An isoleucine on a strand of the target, a HutD family protein, offers its branched, nonpolar side chain to a binder, with phenylalanines and charged residues nearby. A 67-residue minibinder is varied against this site, each candidate being built on the current lead. All structures and binding outcomes described here are computed predictions, not measurements.

Target sequence: MMTTLHLPAQGYTTLPWKNGSGSTDEIWLWPPDATREAFSIRISRAPITTRGVFSSFPGADRAITLIEGQGLALEFDEIRQELAPLAPFLFDTGRAPIGDPLAGPVRVFNVMAKRAEWRLTGAALAAPGTAFAADLSVIFALEPQGITTATGRFDLAAQDTLVTPEAGQVEGRALIVSLARAV

Starting binder sequence: MEIFIVKVDDNYFLLVIALEKEIIVYVIDKNGEILKRFTMKAKLGDKEKLEKFIKFVTEYVYNFLER

The two are predicted to dock like this:
Amino acid sequence: MMTTLHLPAQGYTTLPWKNGSGSTDEIWLWPPDATREAFSIRISRAPITTRGVFSSFPGADRAITLIEGQGLALEFDEIRQELAPLAPFLFDTGRAPIGDPLAGPVRVFNVMAKRAEWRLTGAALAAPGTAFAADLSVIFALEPQGITTATGRFDLAAQDTLVTPEAGQVEGRALIVSLARAV
Amino acid sequence: MEIFIVKVDDNYFLLVIALEKEIIVYVIDKNGEILKRFTMKAKLGDKEKLEKFIKFVTEYVYNFLER
Repeated sequence: MMTTLHLPAQGYTTLPWKNGSGSTDEIWLWPPDATREAFSIRISRAPITTRGVFSSFPGADRAITLIEGQGLALEFDEIRQELAPLAPFLFDTGRAPIGDPLAGPVRVFNVMAKRAEWRLTGAALAAPGTAFAADLSVIFALEPQGITTATGRFDLAAQDTLVTPEAGQVEGRALIVSLARAV
Repeated sequence: MEIFIVKVDDNYFLLVIALEKEIIVYVIDKNGEILKRFTMKAKLGDKEKLEKFIKFVTEYVYNFLER
């Protein structure tokens, strides 16, 4: 049974990529024995400074959001999607798109989930006061704030993450990524 | 320039704009709100790229948008 977890940003672990060309702040891996390559859910934060191909994670979907910087293009072969700041985008992360920063370095927030176990049902920039409810909600605080659930109130610093099976409400601006258990 | 609409289902539509050097596809909901914008470099009249692009965006709508 999953419980509500407050994951402070100062506790994120910075790990190099497998290909050695960058690094990732690992926020959360589920289940507890998961790895970066074999997970049910993986939450991370990463800089992207140069054009390059993403790693492929077969069987997973990803919600990616630009949290710092001015723009990032994702290229799926010849098809291009440009991400604006704080506008989440969902895609099949078994594909390996090229990421191309449009105007200097960016930083992205990623929630990946294996489709066999979890479905990403939504991802949005939430205004202060927004309610959330899902089998699992991932909340990334864009500013210091309280988040209230049925069992308590959690005080998050900017860029802290809350993972919760509980319904609740954010007090400030946040990214909310919603997951449902696959049957 | 060619402009047309593809119905994906009762809730979602693609607005396709084929220009001289690129194709733009907007995903639109039934209330007329633009939800996503995709582009592809292609010359006007390239039917193979157009069909590939429409298929990609149609699959995106099926996989990731609420119904």

The binder meets this isoleucine, I79, and its neighbours with its fourth strand and its helix. On the strand, T39 makes a backbone hydrogen bond with target R80, while K36, F38 and M40 together cover target E78, I79, Q81 and F89. On the helix, K49 forms a salt bridge with target E78, and F53, F56, Y60 and F64 line a surface running from target I79 to F91 and D92.

## Candidate 1: K36I and F56I

Binding with K36I and F56I is predicted to worsen. On the strand, I36 touches target Q81, whereas the lysine lies against F89. On the helix, F56 reaches target F76, I79 and R95, but the smaller I56 keeps only I79. Reduced coverage of the target's phenylalanines is a plausible cause, although the effects of the two swaps cannot be separated. The starting design remains the lead.

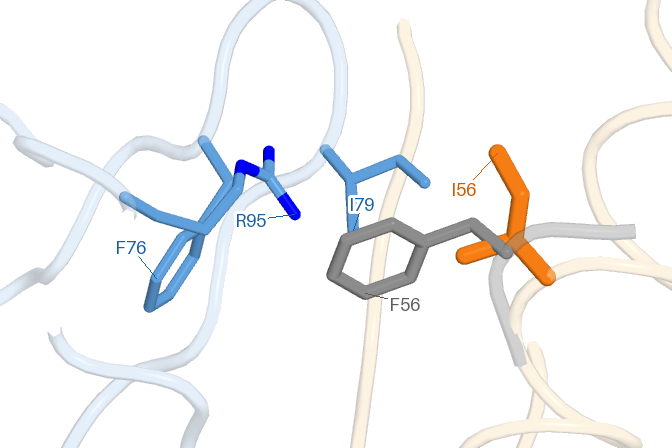
F56I beside target F76, I79 and R95, with the old side chain in gray, the new one in orange and target residues in blue. Each close-up shows one of several predicted models, with close polar atoms joined by dashes; the description keeps to bonds found in a majority of the models.

## Candidate 2: F64E

The computed result for F64E is much weaker binding, and the swap is dropped. Near the end of the helix, F64 rests against target D61, L90, F91 and D92. With glutamate there, the binder cannot be placed reliably. A negative charge is probably ill suited to a patch made of two nonpolar residues and two aspartates.

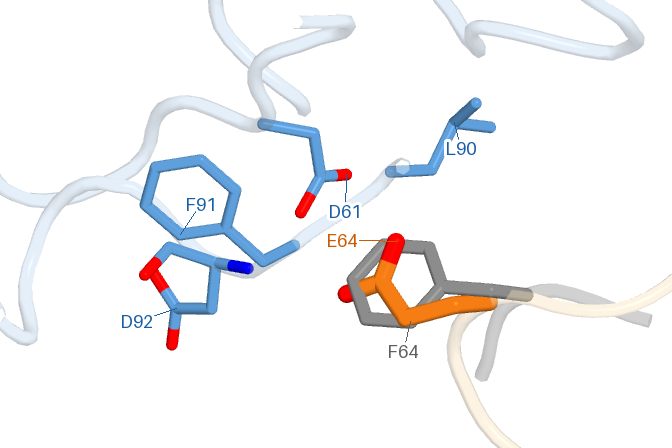
F64E with target D61, L90, F91 and D92.

## Candidate 3: Y60W

For Y60W, the predicted outcome is a gain of affinity, and this candidate becomes the current lead. Like the tyrosine, W60 extends from the helix to lie against target F89 and hydrogen bond with the L90 backbone. The indole may help by offering more aromatic surface while keeping a hydrogen bond donor. Elsewhere, binder K36 gains a hydrogen bond to the backbone of target P88, and binder F64 loses contact with target D92.

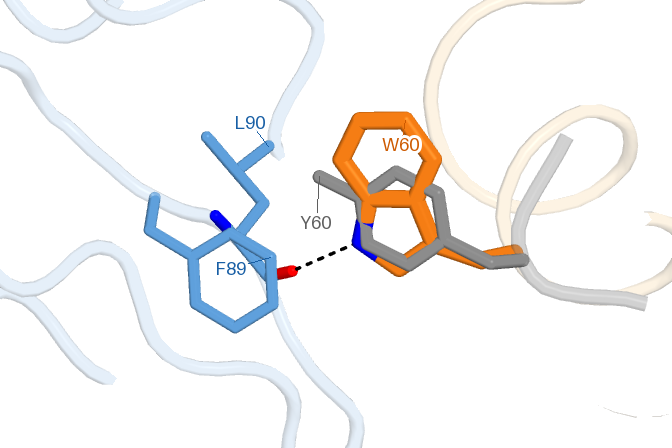
Y60W with target F89 and L90.

## Candidate 4: M40Y and K49R

Binding with M40Y and K49R is expected to worsen sharply, so neither is kept. On the strand, Y40 touches target E78 and I79 as the methionine does. On the helix, R49 forms a salt bridge with target E78, which K49 only grazes in the current lead. These contacts do not explain the loss, though a rigid ring may fit poorly where a flexible chain sits.

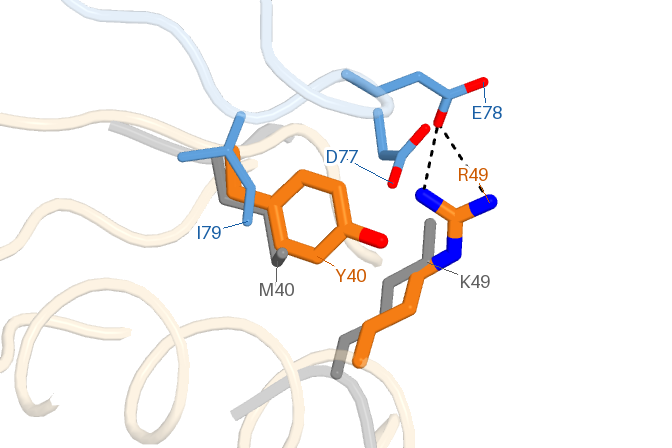
M40Y and K49R with target D77, E78 and I79.

## Candidate 5: K36Q and V61T

Tighter binding is computed for K36Q with V61T, and both pass into the current lead. Q36 gives up the lysine's bond to the backbone of target P88, but stays against F89 and adds packing and a hydrogen bond with Q81. Amide side chains pair readily because each can both donate and accept. Helix position 61 has no stable target contact before or after, which makes Q36 the likelier contributor, although neither swap is tested alone.

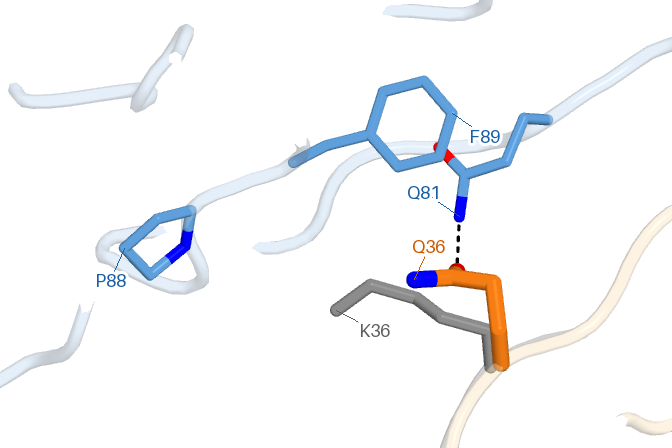
K36Q with target Q81, P88 and F89.

## Candidate 6: Q36T and F38H

Q36T with F38H brings a large predicted loss of affinity, and the lead is unchanged. In the lead, both strand residues touch target Q81 and F89, and F38 also covers I79. The candidate has no dependable modelled placement, so its contacts are unknown. The shorter threonine and more polar histidine may together weaken the strand's hold on this patch.

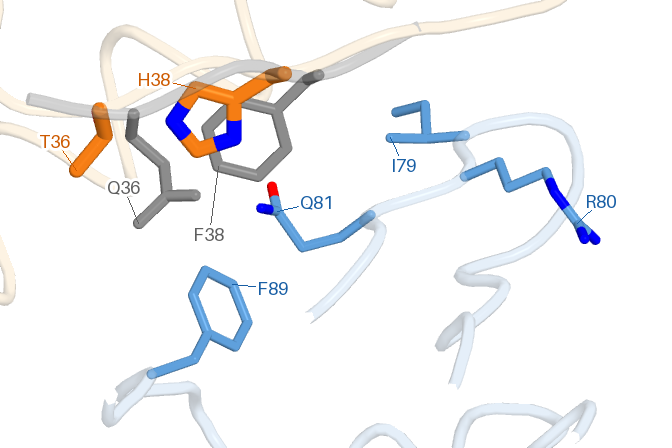
F38H and Q36T with target I79, R80, Q81 and F89.

## Candidate 7: M40L

Modelled binding with M40L worsens greatly, and the current lead keeps its methionine. Leucine on the strand touches the same target residues, E78 and I79, so the local contacts offer no explanation. At the binder's terminus, R67 now lies against target R119, bringing two positive charges together, but its part in the result is uncertain.

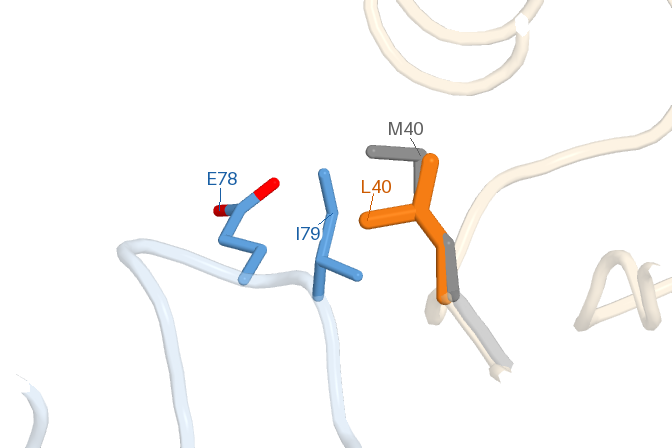
M40L with target E78 and I79.

## Candidate 8: F38R and F56E

For F38R with F56E, the computation gives much weaker binding, and both are discarded. R38 still touches target I79, Q81 and F89 and adds a hydrogen bond to Q81. E56 keeps target I79 and forms a salt bridge with R95, but loses F76. Binder Q36 also stops packing against target Q81. The new polar bonds apparently cannot repay the cost of replacing two aromatic rings with charges beside a nonpolar surface.

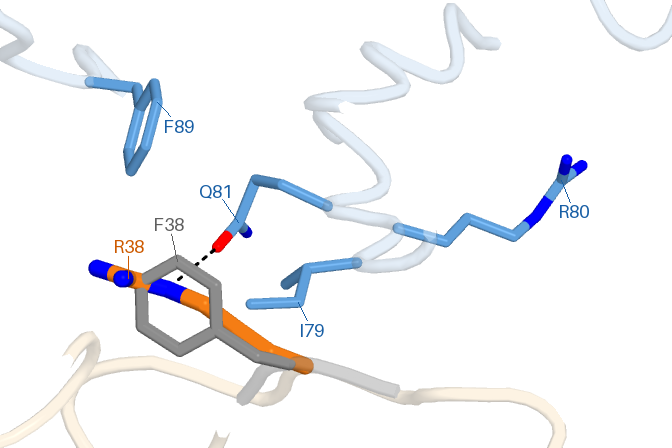
F38R with target I79, R80, Q81 and F89.

## Candidate 9: F56M

The predicted outcome of F56M is a large loss of affinity, so F56 stays. Methionine keeps the helix in touch with target I79 but loses F76 and R95, as isoleucine does in candidate 1. This single swap suggests that nonpolar character is not enough here, and that the breadth of the ring matters for spanning all three target residues.

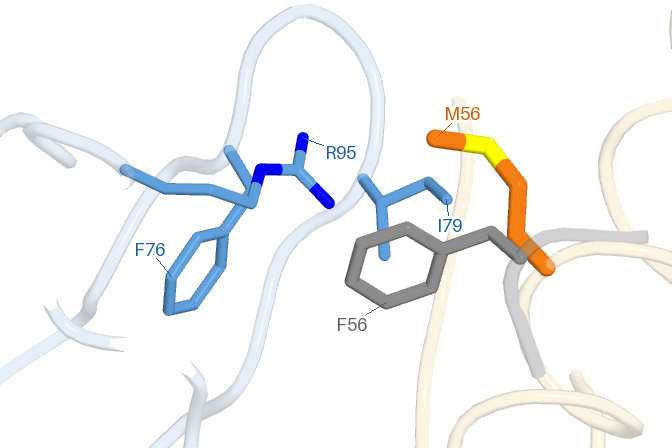
F56M with target F76, I79 and R95.

## Candidate 10: R37M

Predicted binding with R37M holds about level, and the swap is not adopted. Either residue only brushes target R80 and Q81. Side chains alternate sides along a strand, so position 37 probably points away from the surface that binder residues 36 and 38 engage.

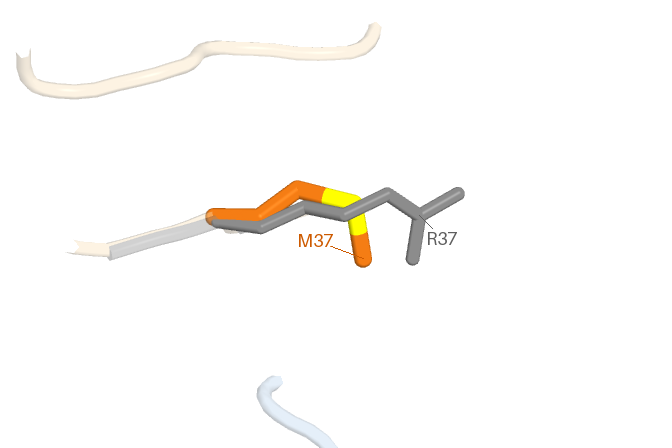
R37M, with no target residue near enough to be drawn.

## Candidate 11: F38S and K49T

Much weaker binding is computed for F38S with K49T, and the lead stands. S38 hydrogen bonds with target Q81 but gives up the ring's packing across I79, Q81 and F89. T49 loses the salt bridge to target E78, although binder K52 takes it over, and binder Q36 no longer packs against target Q81. Since the charge pair is replaced, the missing ring seems the likelier cause.

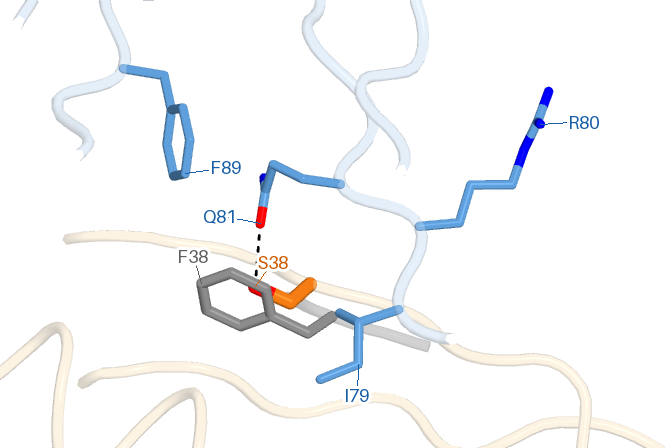
F38S with target I79, R80, Q81 and F89.

## Candidate 12: F38A

For F38A, the prediction is a large loss of affinity, and the swap is set aside. Alanine touches target Q81 but reaches neither I79 nor F89. Binder R37 gains backbone hydrogen bonds involving target Q81 and E82, plus a salt bridge to E82, yet these do not compensate. With position 38 changed alone, the case for its nonpolar packing is more direct.

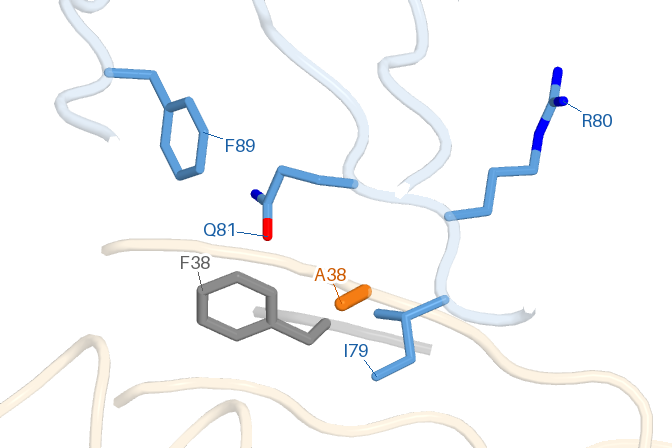
F38A with target I79, R80, Q81 and F89.

## Candidate 13: M40L and F53I

Binding with M40L and F53I is predicted to improve, and the pair enters the current lead. L40 on the strand still touches target E78 and I79, and I53 on the helix still touches I79. Binder K52 now also lies against I79, and forms a salt bridge with target D77 and a hydrogen bond to its backbone. Binder Q36 loses its packing against target Q81.

Because M40L alone fares badly on the same lead, F53I makes the difference when leucine is present. A smaller residue at 53 may let the leucine and the helix settle around target I79. Whether F53I would help alone is untested.

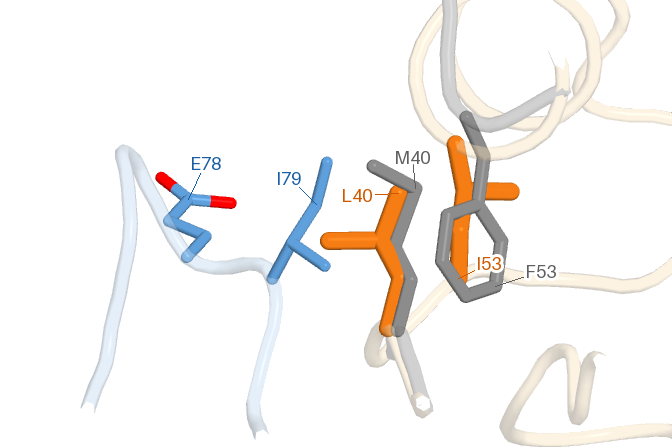
M40L and F53I with target E78 and I79.

## Candidate 14: E59D

Computed binding is essentially unaltered by E59D, and the lead retains E59. The glutamate reaches from the helix to form a salt bridge with target R95, whereas the shorter aspartate makes no lasting contact. The bridge appears to contribute little, perhaps because water competes for both charges.

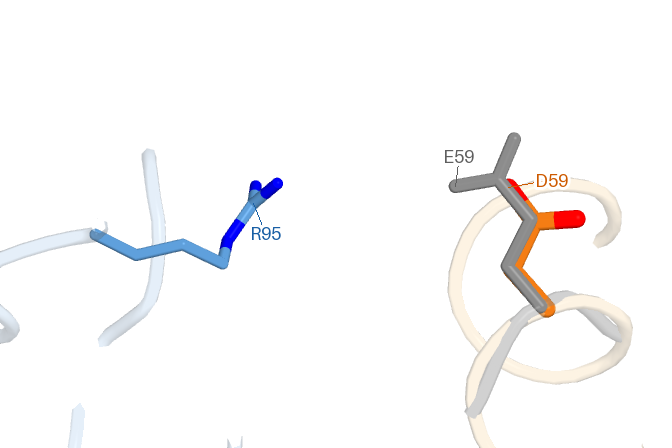
E59D with target R95.

## Candidate 15: F38D and F56D

The expected outcome of F38D with F56D is a large loss of affinity, and neither is carried forward. In the lead, the two rings share target I79 and between them cover F76, Q81, F89 and R95. With aspartates, no reliable bound arrangement emerges. Short, charged side chains probably both remove that packing and resist burial.

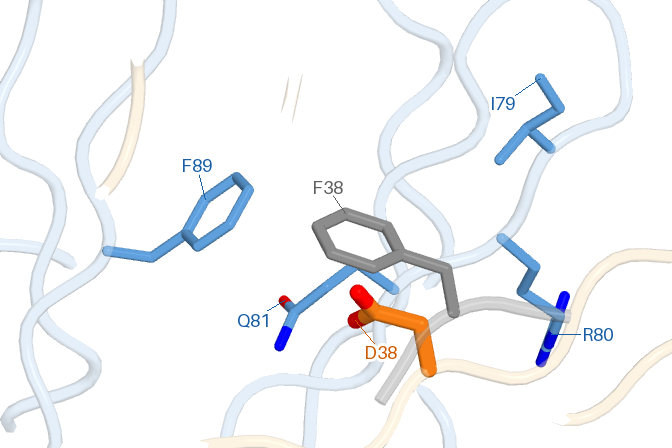
F38D, laid onto the earlier design's pose, with target I79, R80, Q81 and F89.

## The resulting design

Candidate 13 is the best design overall, carrying K36Q, M40L, F53I, Y60W and V61T. Its predicted binding is far better than that of the start, and its interface is modelled with confidence.

Final binder sequence: MEIFIVKVDDNYFLLVIALEKEIIVYVIDKNGEILQRFTLKAKLGDKEKLEKIIKFVTEWTYNFLER

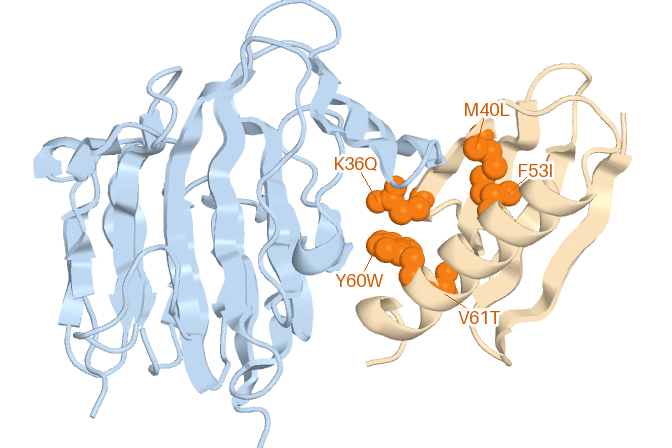
The whole final complex, with the target in pale blue, the binder in pale orange and side chains that differ from the start as orange spheres.

The predictions favor a binder that pairs its strand with the target's, T39 to target R80, and covers the adjacent surface with aromatic rings. Phenylalanine suits position 38, across target I79 and F89, position 56, across target F76, I79 and R95, and position 64, against target L90 and F91. Tryptophan is preferred to tyrosine at 60, where it combines packing with a hydrogen bond to the target backbone. Beside target I79, binder L40 is favored together with I53, so these positions are best chosen as a pair.

Polar residues fit around this core: binder Q36, introduced with T61, bonds to target Q81, and binder K49 and K52 meet target E78 and D77. Positions 37 and 59 tolerate the swaps tried. The predictions argue against shrinking or charging the residues at 38 and 56, placing an acid at 64, using L40 while F53 remains, and trading aromatic packing for extra hydrogen bonds or salt bridges.